User: The target is the bacterial ribonuclease VapC: MSDSTTVYVLDSYALLAYLGGETGEGRVKEILHETSRGNNRTLMSLINLGEVVYITERERGLAKAQEVLAIIEQLPIEILSVDRQVVLGAAHVKANYPVAYADAFAITAAQANDGVLVTGDPEFKVVKDVVRIEWIG

The starting nanobody, numbered sequentially rather than by an antibody scheme, is: QVQLQESGGGLVQPGGSLRLSCAASGSIPYILEMGWYRQAPGKQRELVAAIYFTGNTNYADSVKGRFTISRDNAKNTVYLQMNSLKPEDTAVYYCTALDARFVEDYWGQGTQVTVSS

The predicted pose of the binder on its target:
């Protein structure tokens, strides 16, 4: 394993920005480009994948959500599974910080993988001391 | 590989209109973004307009209100309607497409747009 490999964790904000061409998409594109070349790793919690899917379905319908899911499965993103220990870790974060429950899974994923959480959601300011954050947008 | 074929460029008078087209072909399972860049002589290549598979669009400030990008998903074709053309719009216009799998832009050969009296 190369110690020069950066680990990035995307939340739903970051992935939606990339997919929709919104503020911050350029930085996410750069991260994913480097991942596709093997220069870093990009991770995402299954819970945050679920957020991207339900947000897309709500805003653009089921057919578009299925298309988005198919696209995500082709992206160079490792989707992290969620087991009991991950859930309890996220619960601990939720209990101690005023973040949405799904955001606690992104934080837990970054902590568990010594990664950098990539987001433009200012809600994450409250956890800057417990997880490294790369701000987009 | 994605192959891009541009059409619709030409010579037009100031105030006139042109419609550029770009058809994507080849192995194209997942194009996230299609768009147009332009390069005038002696200048850097710049984004003109982009459209995402979601329908979201982006425009350079210099063309907002005058240019409209659209996409025909069934034909994998992007269009740029260019109205109220000005001499400063003179450039080679390049079609682009972003393939989700490789996070890599593909480029067309370019089409010349010349706006002069």
């Amino acid at each position: 394993m190369s110690d020069s490999t950066t680990v990035y964790v995307l939340d739903s904000y970051a992935l939606l920005a990339y997919l929709g061409g919104e503020t911050g998409e350029g930085r996410v594109k750069e991260i994913l480009h480097e991942t596709s070349r093997g220069n870093n790793r990009t991770l995402m919690s299954l819970i945050n994948l679920g957020e991207v899917v339900y947000i897309t379905e709500r805003e653009r319908g089921l057919a578009k959500a299925q298309e988005v899911l198919a696209i995500i499965e082709q992206l160079p993103i490792e989707i992290l599974s969620v087991d009991r220990q991950v859930v309890l870790g996220a619960a601990h974060v939720k209990a101690n910080y005023p973040v949405a429950y799904a955001d606690a899974f992104a934080i837990t994923a970054a902590q568990a993988n010594d990664g950098v959480l990539v987001t433009g959601d200012p809600e994450f300011k409250v956890v800057k001391d417990v997880v490294r954050i790369e701000w987009i947008g | 590989q994605v192959q891009l074929q541009e059409s619709g460029g030409g010579l037009v008078q100031p105030g006139g209109s042109l419609r550029l087209s770009c058809a994507a072909s080849g192995s194209i399972p997942y194009i996230l973004e299609m768009g147009w860049y332009r390069q005038a002589p002696g200048k850097q290549r710049e984004l003109v307009a982009a459209i995402y598979f979601t329908g979201n669009t982006n425009y350079a400030d210099s063309v907002k209100g005058r240019f409209t990008i659209s996409r025909d998903n069934a034909k994998n074709t992007v269009y740029l309607q260019m109205n109220s053309l000005k001499p400063e719009d003179t450039a080679v216009y390049y079609c682009t497409a972003l393939d989700a799998r490789f996070v890599e832009d593909y480029w067309g050969q370019g089409t010349q747009v010349t706006v002069s009296s």

Advisor: Every structure and binding outcome here is computed, and none is measured.

User: Does changing the binder's phenylalanine 102 to threonine leave binding intact?

Advisor: Yes, and it greatly improves predicted binding. In CDR3, Phe102 only grazes the target's His33 and Ser36, whereas Thr102 makes a backbone hydrogen bond to Ser36. The smaller side chain may let the loop settle against that helix. This variant becomes the incumbent, the design on which further replacements are made.

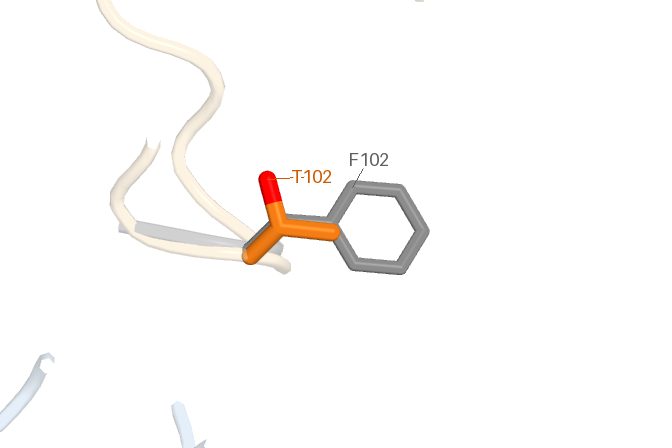
Phenylalanine 102 to threonine, with the old side chain gray and the new one orange; target residues, otherwise blue, are too distant to appear. These views use one predicted model apiece and draw its polar contacts as dashes; the text follows the consensus of the predictions, so the two can differ.

User: Any binding penalty from leucine 98 to glutamate?

Advisor: None is predicted, and no bonus either. Leu98 in CDR3 rests against the target's Tyr18 and Lys29. Glutamate keeps both contacts, adding a hydrogen bond to Tyr18 and a salt bridge with Lys29, but it also lies near the target's Glu25. Repulsion there may cancel the gains. The incumbent keeps leucine.

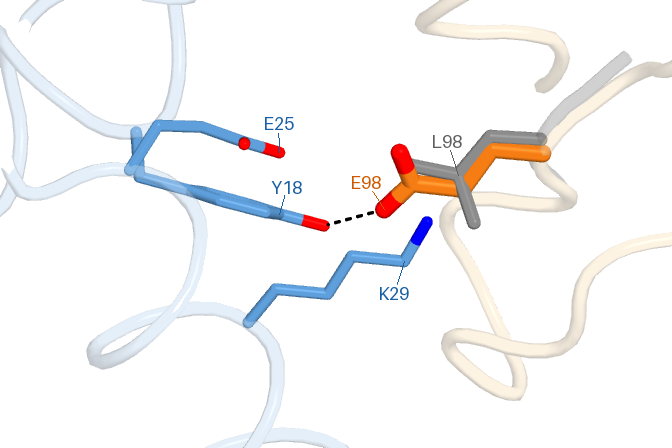
Leucine 98 to glutamate, with target Tyr18, Glu25 and Lys29.

User: Would glutamate 104 to glycine be a gain or a loss for binding?

Advisor: A predicted loss, so Glu104 stays. This CDR3 residue only brushes the target's His33, and glycine has no stable contact at all. So faint a contact hardly explains the result, though glycine's flexibility may loosen the loop.

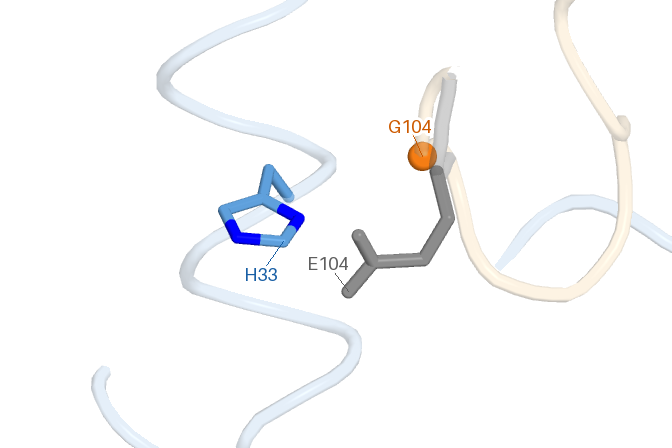
Glutamate 104 to glycine, with target His33.

User: Give me a call on leucine 98 to alanine: keep, cut, or indifferent?

Advisor: Cut; predicted binding worsens sharply. Leucine reaches the target's Tyr18 and Lys29, but with alanine the nanobody cannot be placed reliably, so there are no new contacts to compare. A methyl group is probably too short to supply the packing that both leucine and glutamate provide.

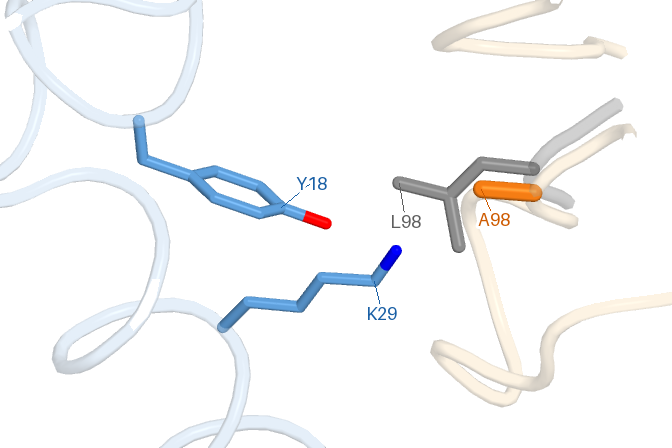
Leucine 98 to alanine, with target Tyr18 and Lys29.

User: Does threonine 54 to glycine leave binding intact?

Advisor: No, it impairs modelled binding, and the incumbent stands. This CDR2 position keeps its backbone hydrogen bond to target Arg60. However, binder Phe53 loses target Leu19, and binder Asn58 loses its hydrogen bond to the backbone of target Gly21, although binder Glu104 gains contact with target His33. Threonine's branched side chain may help hold CDR2 in shape.

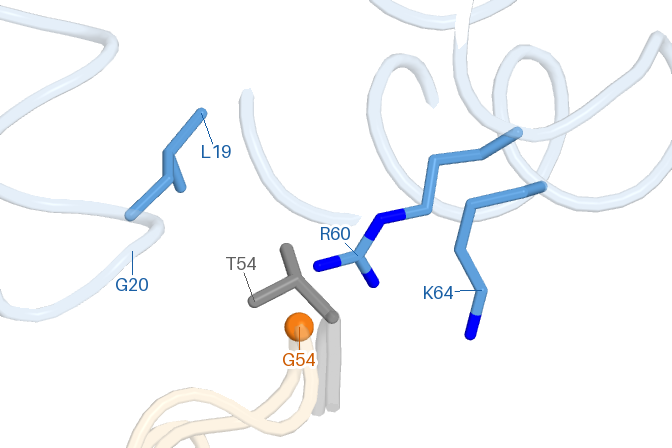
Threonine 54 to glycine, with target Leu19, Gly20, Arg60 and Lys64.

User: Any binding penalty from valine 103 to tryptophan?

Advisor: Yes, a heavy predicted penalty, so valine remains. Val103 in CDR3 nestles against the target's Leu32, His33 and Pro76, while the tryptophan variant yields no trustworthy bound arrangement. The large indole ring likely overfills the space that valine occupies.

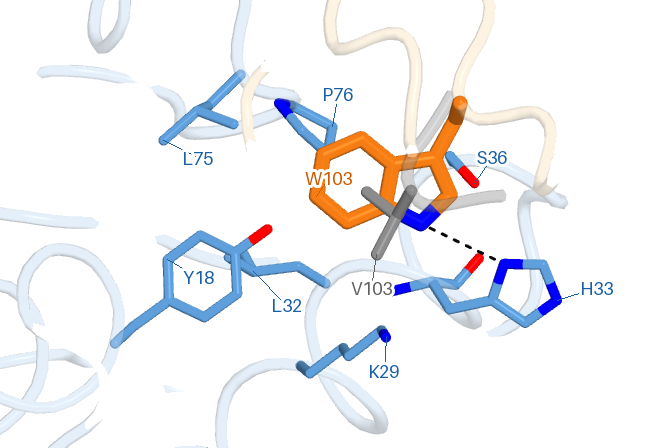
Valine 103 to tryptophan, with target residues including Leu32, His33 and Pro76.

User: Would valine 103 to leucine be a gain or a loss?

Advisor: A large loss in computed binding. Valine's fit against target Leu32, His33 and Pro76 again gives way to an uncertain placement of the nanobody. Leucine is also hydrophobic and only one carbon larger, which suggests that this spot needs valine's compact size or its branching next to the backbone. The incumbent is unchanged.

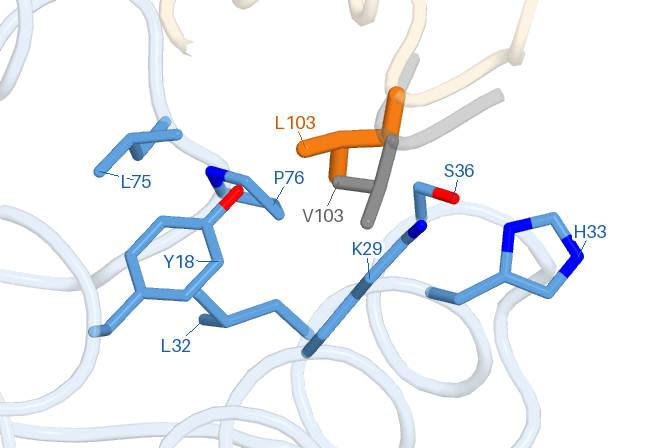
Valine 103 to leucine, with target residues including Lys29, Leu32, His33 and Pro76.

User: What is the call on tyrosine 52 to aspartate: keep, cut, or indifferent?

Advisor: Cut; binding is expected to worsen. In CDR2, the Tyr52 ring lies over the target's Gly20 and Gly21, while aspartate merely skims target Leu19. Binder Asn56 also loses its hold on target Gly20 and Glu22. New contacts from binder Thr54 to target Lys64 and binder Glu104 to target His33 apparently fail to compensate. Glycines leave the backbone exposed, a surface that probably suits a broad ring better than a short, charged group.

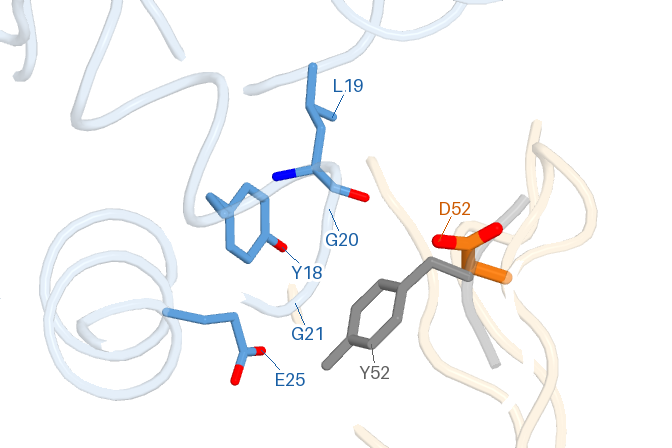
Tyrosine 52 to aspartate, with target Tyr18, Leu19, Gly20, Gly21 and Glu25.

User: Is binding preserved with tyrosine 52 to histidine?

Advisor: No, predicted binding weakens, so tyrosine stays. Histidine still covers target Gly20 and Gly21, and binder Glu104 picks up target His33, but the hydrogen bond from binder Asn58 to the backbone of target Gly21 disappears. A smaller, more polar ring may support this patch less well.

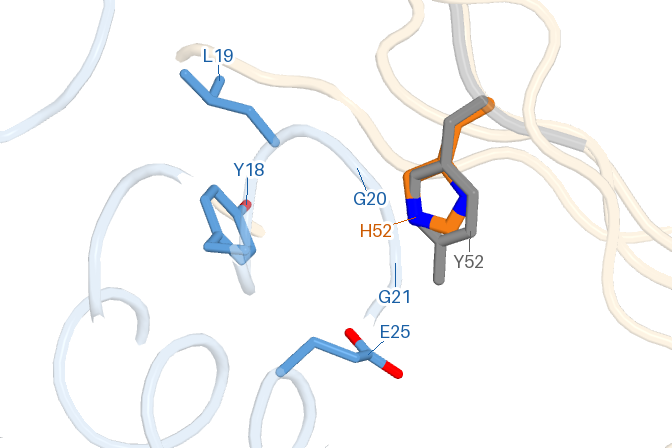
Tyrosine 52 to histidine, with target Tyr18, Leu19, Gly20, Gly21 and Glu25.

User: Any penalty from leucine 98 to phenylalanine?

Advisor: Yes, modelled binding suffers, and leucine is retained. Phenylalanine touches the same target residues, Tyr18 and Lys29, but the salt bridge to Lys29 passes from binder Asp105 to binder Glu33. Binder Tyr30 also loses target Ile71, and binder Asn58 its bond to target Gly21. The bulky ring seems to fit only by disturbing the wider interface.

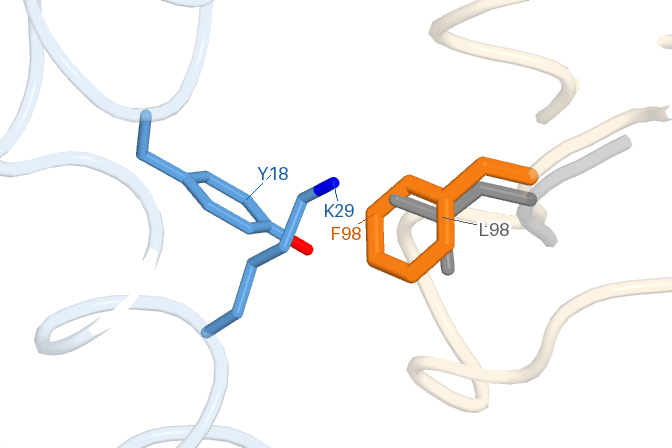
Leucine 98 to phenylalanine, with target Tyr18 and Lys29.

User: Would tyrosine 52 to phenylalanine be a gain or a loss?

Advisor: Neither one, by prediction. Phenylalanine lies on the target's Gly20 and Gly21 as tyrosine does, and also meets its Glu25. Taken with aspartate and histidine, this suggests that the six-membered ring matters and the hydroxyl is dispensable. The incumbent keeps Tyr52.

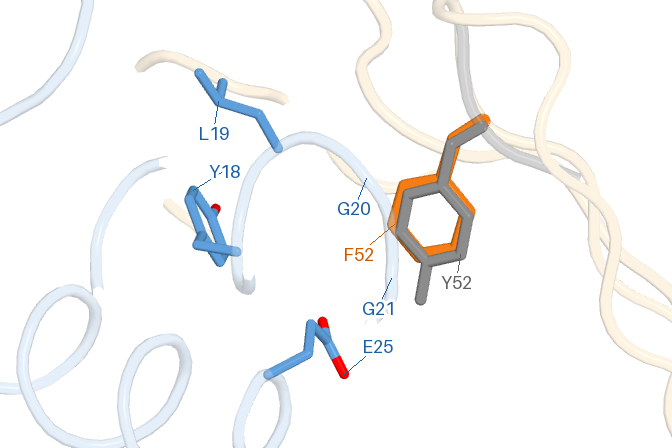
Tyrosine 52 to phenylalanine, with target Tyr18, Leu19, Gly20, Gly21 and Glu25.

User: Give me a call on threonine 54 to valine: keep, cut, or indifferent?

Advisor: Keep; predicted binding improves. Valine preserves the backbone hydrogen bond to target Arg60 and adds packing against that residue, although binder Phe53 loses target Leu19 and Val68. Exchanging a hydroxyl for a methyl retains the branched shape and may better suit the hydrocarbon stretch of arginine. The new incumbent carries Val54 and Thr102.

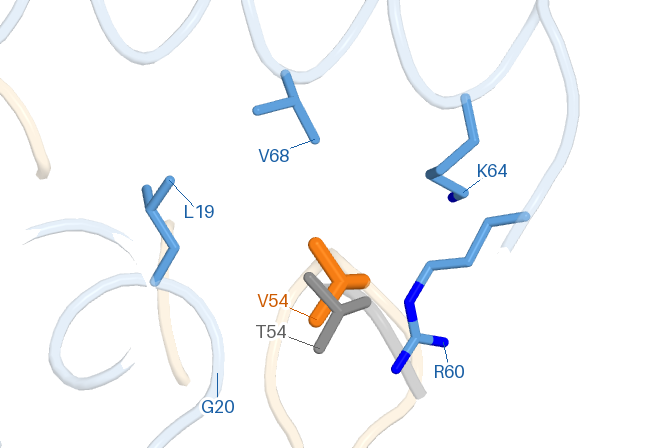
Threonine 54 to valine, with target Leu19, Gly20, Arg60, Lys64 and Val68.

User: Does valine 54 to glutamate leave binding intact?

Advisor: No, it impairs computed binding, so valine stays. Glutamate keeps both kinds of contact with target Arg60, adds a salt bridge to it and touches target Gly20. Yet binder Asn56 loses its own hydrogen bond to Arg60. Glutamate may be competing for the arginine, and an exposed salt bridge often contributes little because water already solvates both charges.

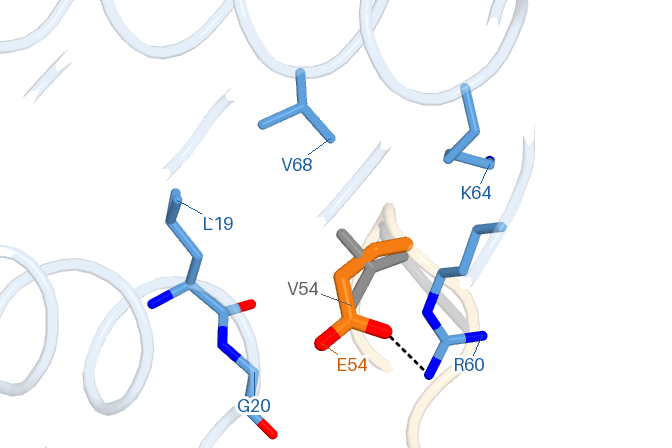
Valine 54 to glutamate, with target Leu19, Gly20, Arg60, Lys64 and Val68.

User: Any binding penalty from asparagine 56 to arginine?

Advisor: Yes, a penalty is predicted. Asn56 in CDR2 sits against target Gly20 and hydrogen-bonds to both its backbone and target Arg60. Arginine retains only the backbone bond from that set, turning to target Glu22 for packing and a salt bridge. The short, neutral amide seems better suited to linking Gly20 with the positively charged Arg60. Asn56 remains.

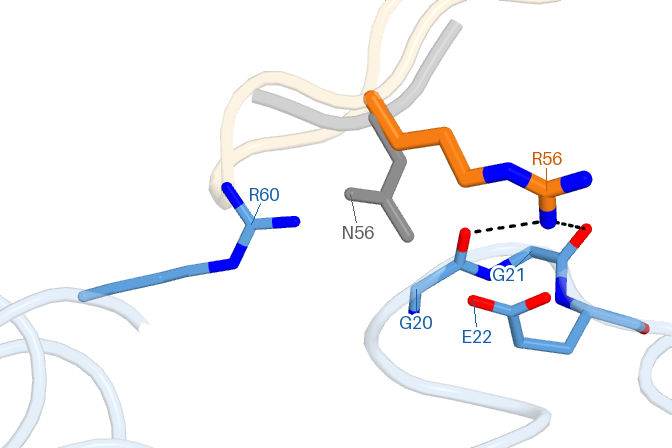
Asparagine 56 to arginine, with target Gly20, Gly21, Glu22 and Arg60.

User: Would alanine 100 to phenylalanine be a gain or a loss?

Advisor: A loss in modelled binding, so the incumbent holds. Ala100 in CDR3 lightly touches the target's Ile71, Gln74, Leu75 and Pro76. Phenylalanine presses against the first three, but binder Tyr30 loses target Ala70 and Ile71, and binder Val103 loses Pro76. The ring appears to win its contacts by displacing its neighbors.

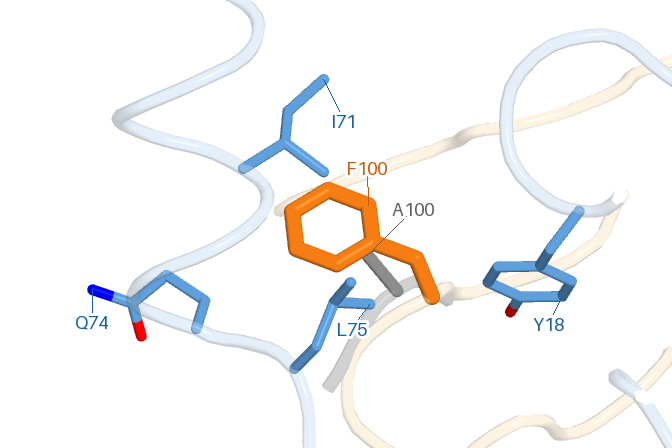
Alanine 100 to phenylalanine, with target Tyr18, Ile71, Gln74 and Leu75.

User: And alanine 100 to leucine: keep, cut, or indifferent?

Advisor: Cut; predicted binding worsens. Leucine also turns alanine's light touch into firm contact with target Ile71, Gln74 and Leu75. Binder Tyr30 again loses target Ala70 and Ile71, and the binder's Leu32 loses target Leu19. Two different large side chains disturb the same tyrosine, pointing to bulk as the likely problem.

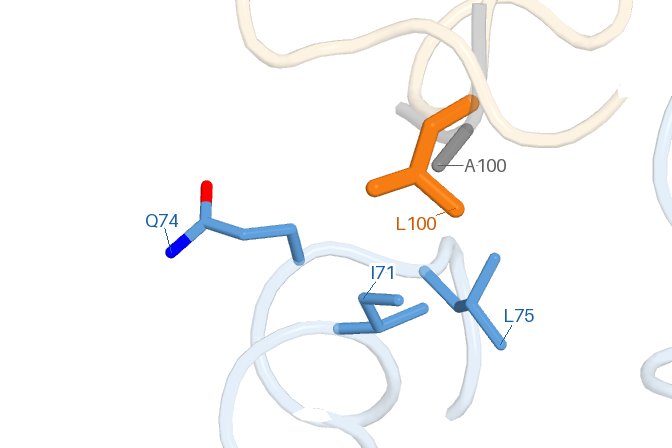
Alanine 100 to leucine, with target Ile71, Gln74 and Leu75.

User: Does changing the binder's leucine 32 to isoleucine leave binding intact?

Advisor: Yes, and it improves it in the prediction. At this CDR1 position, leucine contacts the target's Tyr18 and Leu19, while isoleucine contacts only Tyr18, so the contacts do not explain the gain. Branching closer to the backbone might steady the loop. Ile32 joins Val54 and Thr102 in the incumbent.

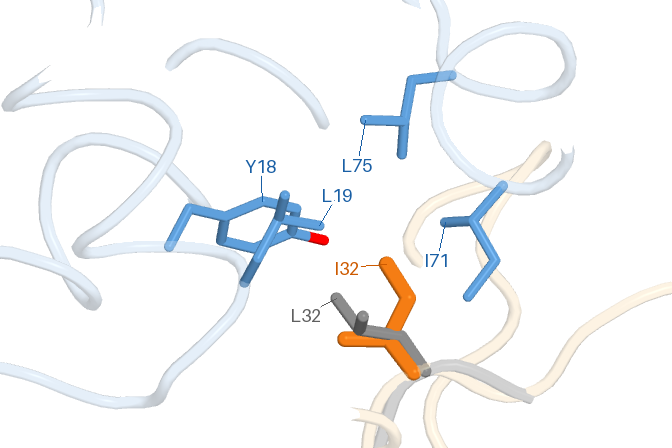
Binder leucine 32 to isoleucine, with target Tyr18, Leu19, Ile71 and Leu75.

User: Any binding penalty from tyrosine 52 to phenylalanine on this incumbent?

Advisor: None is expected, and no bonus either. The ring again keeps target Gly20 and Gly21 and adds target Glu25. This time binder Glu33 also comes close to Glu25, a pairing of like charges that might offset the extra packing. The hydroxyl still looks optional, and Tyr52 stays.

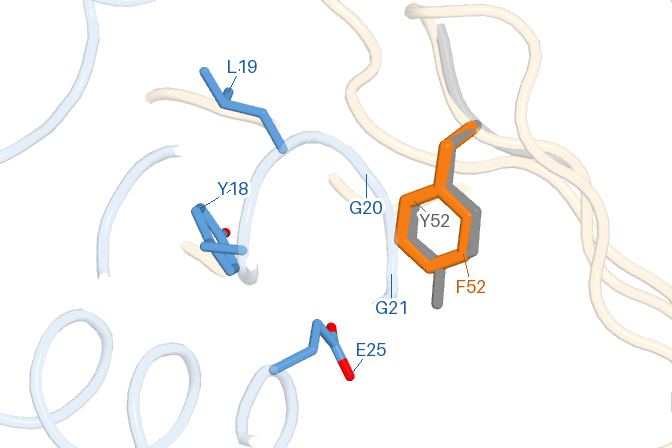
Tyrosine 52 to phenylalanine, beside target Tyr18, Leu19, Gly20, Gly21 and Glu25.

User: Which design is best overall?

Advisor: The one combining leucine 32 to isoleucine, threonine 54 to valine and phenylalanine 102 to threonine. It is predicted to bind far better than the starting nanobody, and its interface is modelled with confidence.

Its sequence is: QVQLQESGGGLVQPGGSLRLSCAASGSIPYIIEMGWYRQAPGKQRELVAAIYFVGNTNYADSVKGRFTISRDNAKNTVYLQMNSLKPEDTAVYYCTALDARTVEDYWGQGTQVTVSS

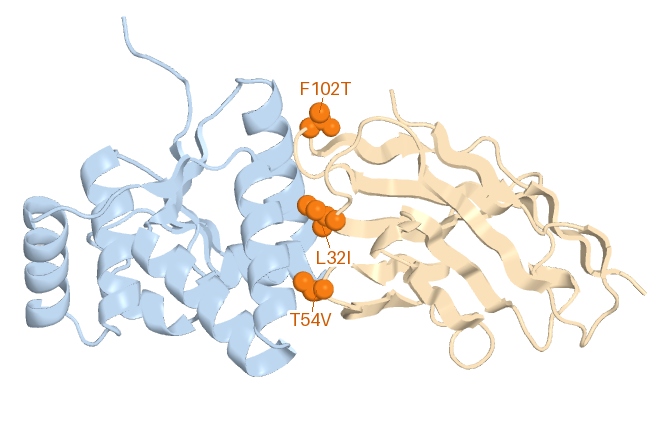
The final complex, with the target pale blue, the binder pale orange and the side chains that differ from the start as orange spheres.

User: What does this target want from a binder?

Advisor: In CDR3, the predictions favor closely matched sizes. They call for valine at 103 against target Leu32, His33 and Pro76, and a medium-length side chain at 98, leucine or glutamate, against target Tyr18 and Lys29. Threonine is preferred to phenylalanine at 102, with a backbone bond to target Ser36, and position 100 does best kept small. Binder Glu104 and Asp105 supply acidic partners for target Arg37 and Lys29, respectively.

In CDR2, they favor tyrosine or phenylalanine at 52 over target Gly20 and Gly21, valine at 54 beside target Arg60, and asparagine at 56 linking Gly20 and Arg60. In CDR1, they prefer isoleucine at 32 against target Tyr18. Binder Tyr30 and Phe53 lie along the helix bearing target Ile71, and binder Asn58 bonds to target Gly21, though no variant tests those three.

The predictions weigh most heavily against enlarging binder position 103 or shrinking 98 to alanine. They also disfavor bulk at 100, phenylalanine at 98, glycine at 54 or 104, and aspartate or histidine at 52. Glutamate at 54 and arginine at 56 lower predicted binding despite their new salt bridges, so an added contact has to be weighed against those it displaces.